Client: Which residue stands out at this site on the target, a RidA family protein from the Burkholderia cepacia complex?

Consultant: An arginine on one of its helices, which both chains of the starting antibody Fv reach. A computational model judges predicted interfaces here, so every structure and shift in binding is calculated, not measured.

Client: The target sequence is: MGYARGKRVGNHVFIAGCVASDGSAEVIGSNAYDQTRFIIDKIERYLNELGAELDDVVSTTTHLTGFDHFDGYCRAFSERFGEIRPVNTTVAVASLVDPGHFVEITAIAIVDD

The starting Fv, with heavy chain (HC) and light chain (LC), is: VH: EVKLEESGGGLVQPGGSMKLSCAASGFPSPDTSFDWVRQSPEKGLEWVAEINNFMFYKAIHYAESVKGRFTVSRDDSKSSVYLQMNSLRAEDTGIYYCSGHFPKYWGQGTLVTVSA VL: QVVLTQSPGIMSASPGEKVTITCSASSSVLYMYWFQQKPGTSPKLWIYSTSKLASGVPARFRGSGSGTSYSLTISRMEAEDAATYYCQQRSESSWTFGGGTKLEIK

The predicted pose of the binder on its target:
Amino acid sequence: MGYARGKRVGNHVFIAGCVASDGSAEVIGSNAYDQTRFIIDKIERYLNELGAELDDVVSTTTHLTGFDHFDGYCRAFSERFGEIRPVNTTVAVASLVDPGHFVEITAIAIVDD
Amino acid sequence: EVKLEESGGGLVQPGGSMKLSCAASGFPSPDTSFDWVRQSPEKGLEWVAEINNFMFYKAIHYAESVKGRFTVSRDDSKSSVYLQMNSLRAEDTGIYYCSGHFPKYWGQGTLVTVSA
Amino acid sequence: QVVLTQSPGIMSASPGEKVTITCSASSSVLYMYWFQQKPGTSPKLWIYSTSKLASGVPARFRGSGSGTSYSLTISRMEAEDAATYYCQQRSESSWTFGGGTKLEIK
Repeated sequence: MGYARGKRVGNHVFIAGCVASDGSAEVIGSNAYDQTRFIIDKIERYLNELGAELDDVVSTTTHLTGFDHFDGYCRAFSERFGEIRPVNTTVAVASLVDPGHFVEITAIAIVDD
Repeated sequence: EVKLEESGGGLVQPGGSMKLSCAASGFPSPDTSFDWVRQSPEKGLEWVAEINNFMFYKAIHYAESVKGRFTVSRDDSKSSVYLQMNSLRAEDTGIYYCSGHFPKYWGQGTLVTVSA
Repeated sequence: QVVLTQSPGIMSASPGEKVTITCSASSSVLYMYWFQQKPGTSPKLWIYSTSKLASGVPARFRGSGSGTSYSLTISRMEAEDAATYYCQQRSESSWTFGGGTKLEIK
């Protein structure tokens, strides 16, 4: 695959869609609440590697595998982003690559140093 | 600056009802998650309820110990969060805290005592 | 539901001592959170996501652990650290707290 997990162009930082995986075949978290918490920590780590912080996130897009996952996703999202308040699009999609993944999040951050 | 101020606590008999209020200023109210947490010497800290409006979806959750007896609500035009408590029991006694962006911001708490 | 057991319930430490407070979960959890509470005040988030310090928390604090075993450590006790510390877990169906550890200064 020819894509980067994160890319910085000037003060703009782009994080590719993250799912709850640590690089193993295993899905981290058995529900959308746990998966979303792991995903946001993963996004934060990639941002930090590129000189950005979670507070710099201005936009997120979320793919769910069904709206029965929305409640758990919403709770976890609000815990970390409730004060940051990025713009957001949340949609349900037919599937993600592994059926055990319920949530995928991509993010865009802008650093104003 | 955010501020949370609880009110409405007091003494109530078992089986009685009470409504708590939380004045929540400085929050972007429609999108802010609010929680109720209580504390007692016997049971320590207990999460009670959550209310979050996320666009067209209302996320309301209750601890199992209060389901069917407590109702959380909000009035964004008044920047207020409420906890209606019915069928009160002695084990509901405690200091009730309102929290915004839980667990980041907390009020000072209001005491509820359920005693004969 | 996940039951959290903190140990010890009460302890004293002299200035400069290393302090360790433990939190044991009845089943595996993804993250542990810690709160500090001083008398007459509401709890404050102290450590989140197991090991991340909340804003304003001194660097002498550390959180660690995984699965069912978690700890809060103070590398060098200071008088201002005297407080009650609570652990918390969050699962989809319940958010539960430990019983607390009261930390006193000698």

Where does that arginine fit?

Consultant: Numbering each chain sequentially, it is target R75. It forms a salt bridge with HC E50 and lies against HC H61 and LC W95. The surrounding site is mostly helical and rich in charges, with a hydrophobic patch at target F70 and C74.

Client: What does HC Y105->H + LC L30->S do in round one?

Consultant: It is expected to reduce affinity, so the start remains the reference, the design each round builds on and is compared with. Histidine in HC CDR3 keeps the hydrogen bond to target E83 but loses tyrosine's packing there. Serine in LC CDR1 gives up leucine's contact with target D34. Either loss of surface could be responsible.

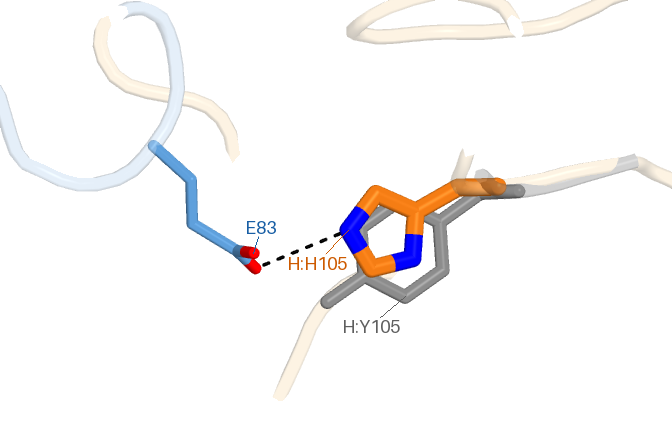
HC Y105->H beside target E83, with the old side chain gray, the new one orange and target residues blue. Throughout, dashed lines are the polar contacts of just the one model drawn; some don't hold up in repeat predictions, and the text doesn't count them.

Client: And HC N52->L + LC E92->Y?

Consultant: The pair is predicted to be neutral and is not kept. Leucine in HC CDR2 cannot make asparagine's hydrogen bond to target S78. Tyrosine in LC CDR3 leaves target N31, lies along Y33, D71 and G72, and hydrogen-bonds to D71, while HC Y57 loses its own bond to that aspartate. Gains and losses may cancel.

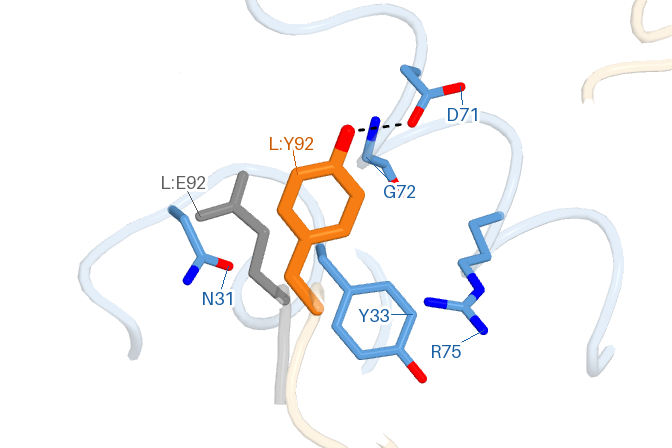
LC E92->Y with target N31, Y33, D71, G72 and R75.

Client: What about HC Y57->S, in CDR2?

Consultant: Predicted affinity is about the same, and the reference stands. Tyrosine rests against target F70 and D71 and hydrogen-bonds to D71. Serine loses that bond but touches F70 and C74, while HC A59 meets D71. The bond appears dispensable.

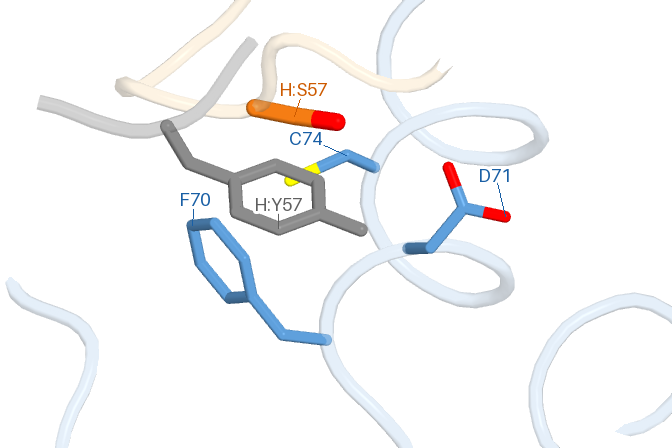
HC Y57->S with target F70, D71 and C74.

Client: How does LC S91->Y fare in CDR3?

Consultant: It is a poorer predicted binder and is set aside. Serine only grazes target Y33, whereas tyrosine reaches D34. LC CDR1 gains contacts with target I28 and F38, and HC F54 loses F70. The bulky ring may shift the fit, though the contacts do not clearly explain the decline.

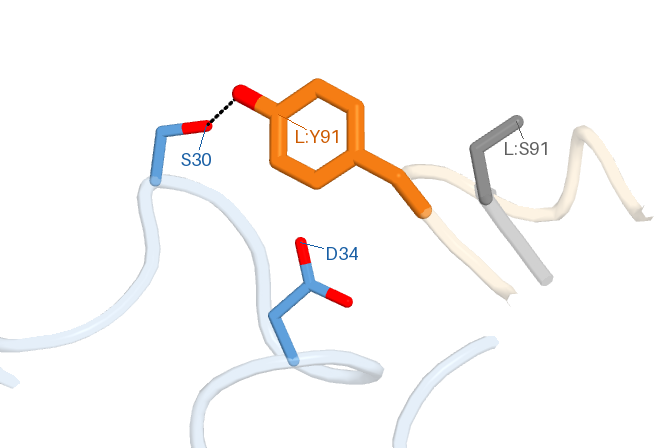
LC S91->Y with target S30 and D34.

Client: Next is HC Y57->F + LC S49->K.

Consultant: That design is predicted to bind far more weakly and is dropped. Its placement is too uncertain to read new contacts. Phenylalanine lacks the hydroxyl that bonded to target D71, but serine lost that bond without apparent cost. Suspicion therefore falls on the long, positive lysine in LC CDR2, replacing a small residue near target D41 and R80, though it is not tested alone.

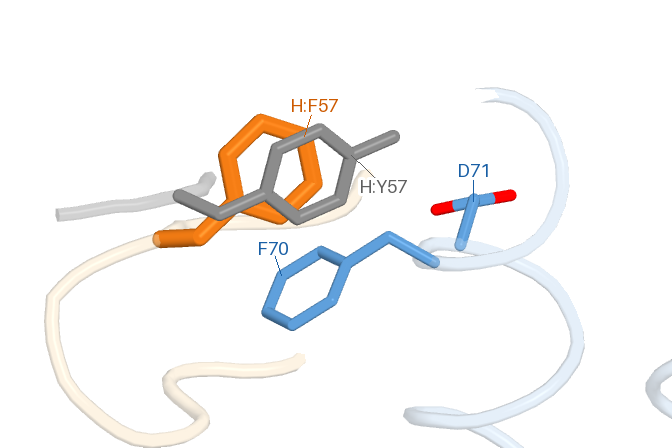
HC Y57->F with target F70 and D71.

Client: What happens with LC E92->P?

Consultant: This change is expected to enhance affinity and becomes the reference. Proline keeps glutamate's contact with target N31 and the backbone hydrogen bond to R75, and adds packing against target Y33. Its ring may suit that aromatic neighbour while holding CDR3 in a useful shape.

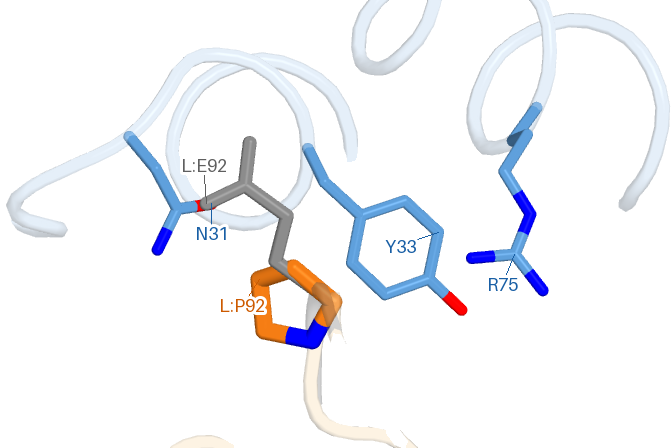
LC E92->P with target N31, Y33 and R75.

Client: And LC Y31->G + LC P92->A + LC W95->T?

Consultant: Together they are predicted to be strongly deleterious, and none is kept. Glycine in CDR1 hardly reaches target R37, where tyrosine lay. Alanine still touches target N31 and Y33 but loses the backbone bond to R75. Threonine trades tryptophan's broad contact with R75 for a hydrogen bond. Removing aromatic cover from these arginines is a plausible cause, but the blame cannot be divided.

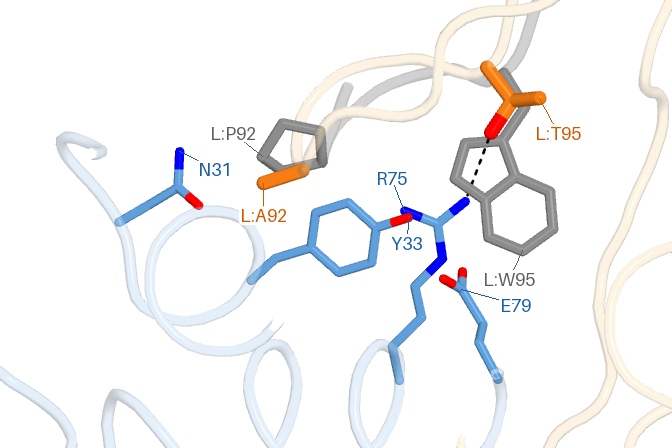
LC P92->A + LC W95->T with target N31, Y33, R75 and E79.

Client: What of HC K58->T, in CDR2?

Consultant: It is predicted to bind more tightly and becomes the reference. Neither lysine nor threonine has a lasting contact with the target. Elsewhere, LC Y31 regains the hydrogen bond to target D41 that it had at the start. Any benefit seems indirect, and the contacts do not reveal its source.

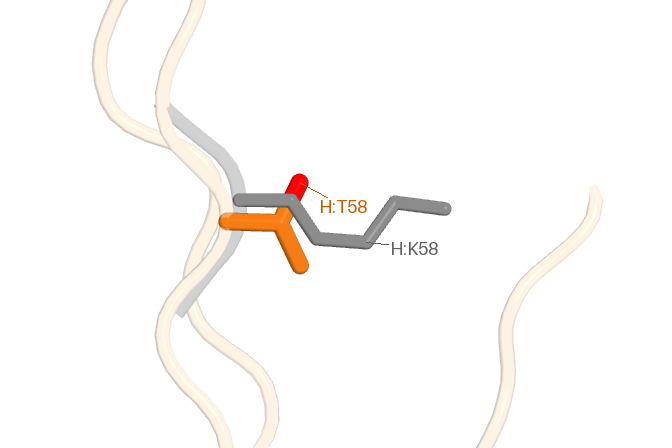
HC K58->T, with no target residue near enough to be drawn.

Client: How about LC Y31->P?

Consultant: Expect a much weaker binder, with no reliable placement in the model, so the reference holds. Tyrosine lies against target R37 and D41 and hydrogen-bonds to D41. Proline has neither its reach nor its flat face, and may also distort CDR1. This single change suggests the position matters greatly.

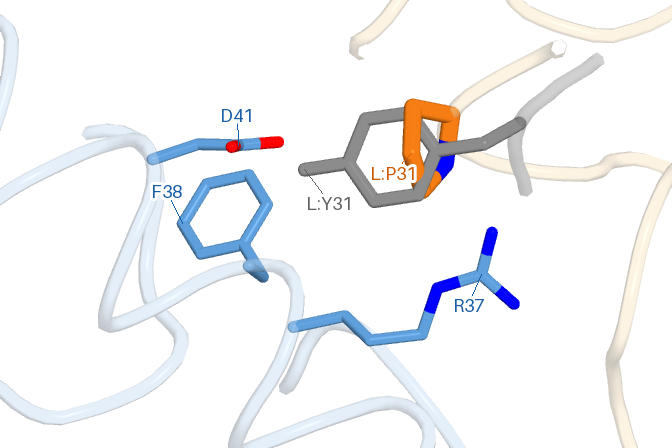
LC Y31->P with target R37, F38 and D41.

Client: What does LC R90->N do in CDR3?

Consultant: It is expected to reduce affinity and is not adopted. Asparagine keeps the contact with target Y33 and the backbone bond to R37, and even adds a hydrogen bond to Y33. However, arginine's salt bridge to target E79 disappears, as do HC hydrogen bonds to target S78 and D71. New HC salt bridges to target R75 and R85 apparently do not compensate.

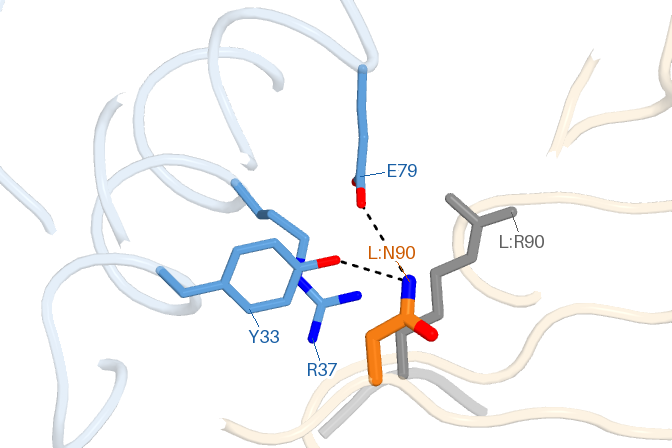
LC R90->N with target Y33, R37 and E79.

Client: And LC R90->E?

Consultant: Glutamate gives a far poorer predicted binder, without a dependable pose, and arginine stays. The change would put a negative charge where arginine paired with target E79. Positive ranks above neutral and neutral above negative, which suggests that charge pairing matters here.

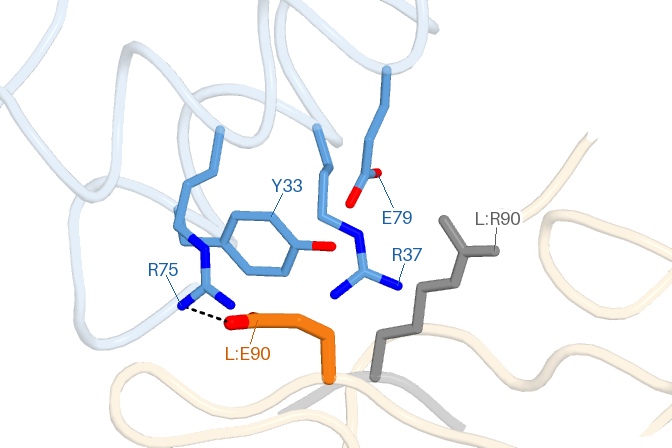
LC R90->E with target Y33, R37, R75 and E79.

Client: What comes of LC Y31->N + LC Y48->V + LC K52->R?

Consultant: The set is predicted to be highly deleterious and is discarded. No trustworthy arrangement emerges. Previously LC Y31 covered target R37 and D41, framework LC Y48 skimmed R80, and LC K52 in CDR2 formed a salt bridge with E44. Arginine preserves that charge, while losing the ring at LC 31 echoes earlier rounds, but any of the changes could contribute.

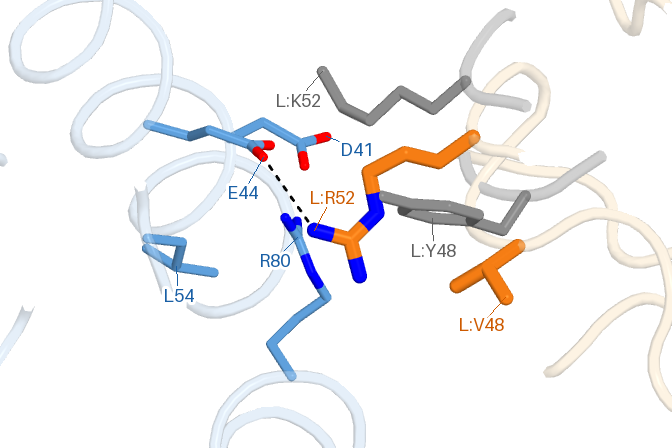
LC K52->R + LC Y48->V with target D41, E44, L54 and R80.

Client: What about HC Y57->F + HC P103->L?

Consultant: This is expected to be a stronger binder, and both changes enter the reference. Phenylalanine keeps the packing against target F70 and D71 without the hydrogen bond. HC 103, in CDR3, has no persistent target contact as proline or leucine, and HC D31 regains its salt bridge to target R85. Neither change can take sole credit, but phenylalanine is evidently tolerated, which adds to the suspicion of LC S49->K.

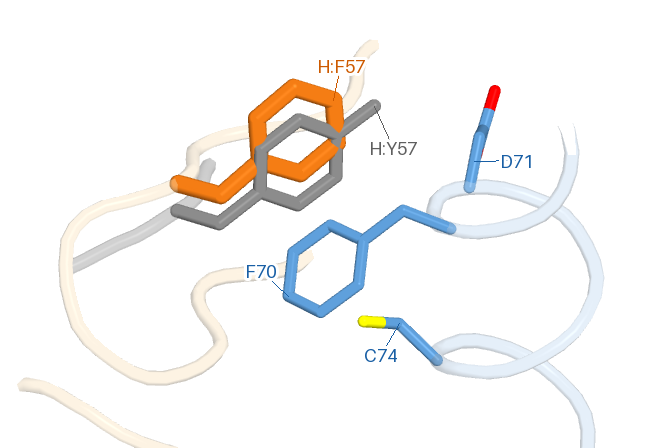
HC Y57->F with target F70, D71 and C74.

Client: And HC D31->I + HC F54->Y + HC M55->D?

Consultant: The combination is predicted to be beneficial and becomes the reference. Isoleucine in CDR1 gives up the salt bridge to target R85, but HC S29 and P30 now lie against that arginine, and HC T32 meets target S78. In CDR2, tyrosine leaves target F70, Y73 and F77, keeps C74, and hydrogen-bonds to the backbone of R75. Aspartate loses methionine's faint touch on F70. The new bond and resettled CDR1 may both help, but their effects are not separated.

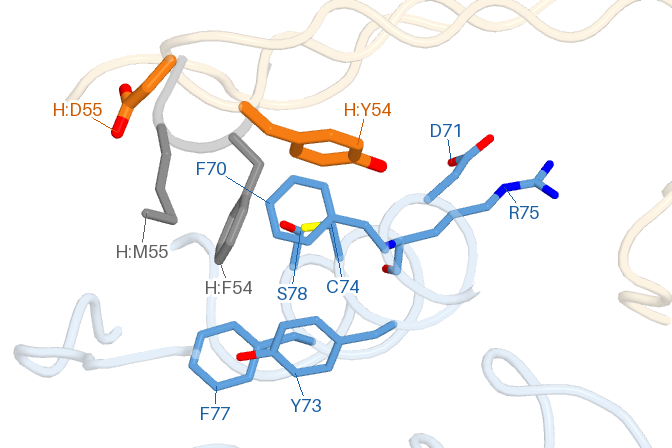
HC F54->Y + HC M55->D with target F70, D71, Y73, C74, R75, F77 and S78.

Client: How does LC Y31->F compare?

Consultant: It is predicted to be neutral, so tyrosine stays. Phenylalanine loses the hydrogen bond to target D41 but still lies against R37, F38 and D41. Since designs with glycine, proline or asparagine here all fare much worse, the ring seems to matter more than its hydroxyl.

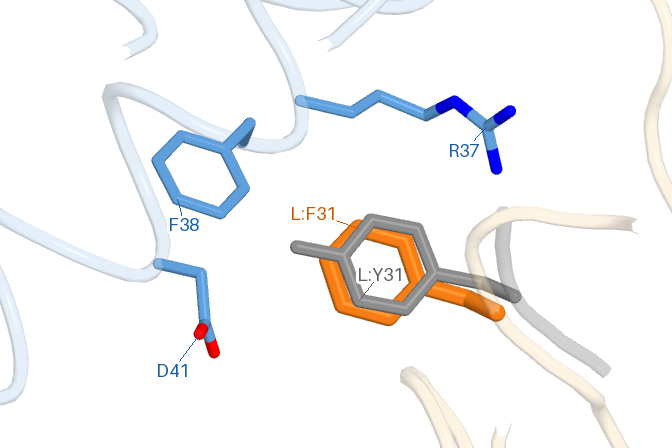
LC Y31->F with target R37, F38 and D41.

Client: Which design is best overall?

Consultant: The one carrying HC D31->I + HC F54->Y + HC M55->D + HC Y57->F + HC K58->T + HC P103->L + LC E92->P. It is predicted to bind far more tightly than the start, with a confidently modelled interface.

Its sequence is: VH: EVKLEESGGGLVQPGGSMKLSCAASGFPSPITSFDWVRQSPEKGLEWVAEINNYDFFTAIHYAESVKGRFTVSRDDSKSSVYLQMNSLRAEDTGIYYCSGHFLKYWGQGTLVTVSA VL: QVVLTQSPGIMSASPGEKVTITCSASSSVLYMYWFQQKPGTSPKLWIYSTSKLASGVPARFRGSGSGTSYSLTISRMEAEDAATYYCQQRSPSSWTFGGGTKLEIK

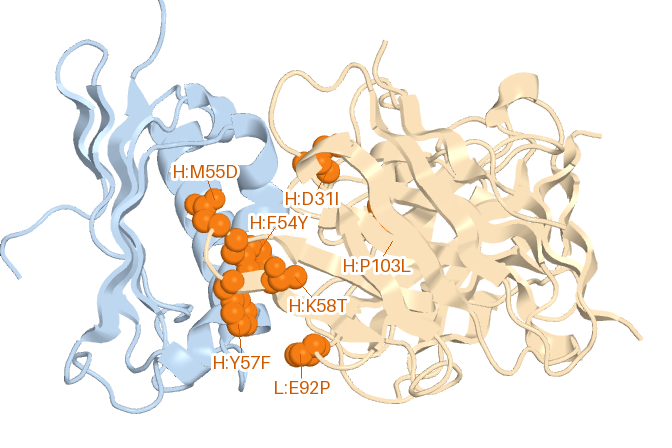
The whole final complex, with the target pale blue, the binder pale orange and side chains that differ from the start as orange spheres.

Client: So what does this target want from a binder?

Consultant: The predictions most clearly favor an aromatic ring at LC 31 against target R37, F38 and D41, a positive side chain at LC 90 facing E79, and proline at LC 92 beside N31 and Y33.

In the favored design, target R75 is enclosed by the charge of HC E50 and the rings of HC H61, HC F102 and LC W95. HC Y54 and F57 cover the patch around target F70 and C74, while HC K104 pairs with target E83 and LC K52 with D41 and E44. Support for these is less direct, as most are never varied alone. Hydrogen bonds from HC 57 and LC 31 appear optional, and threonine at HC 58 is favored despite lying off the interface.

The predictions argue against removing the ring at LC 31, neutralizing or reversing the charge at LC 90, and placing a bulky tyrosine at LC 91. More tentatively, they disfavor lysine at LC 49 and smaller side chains at LC 30, LC 95 and HC 105.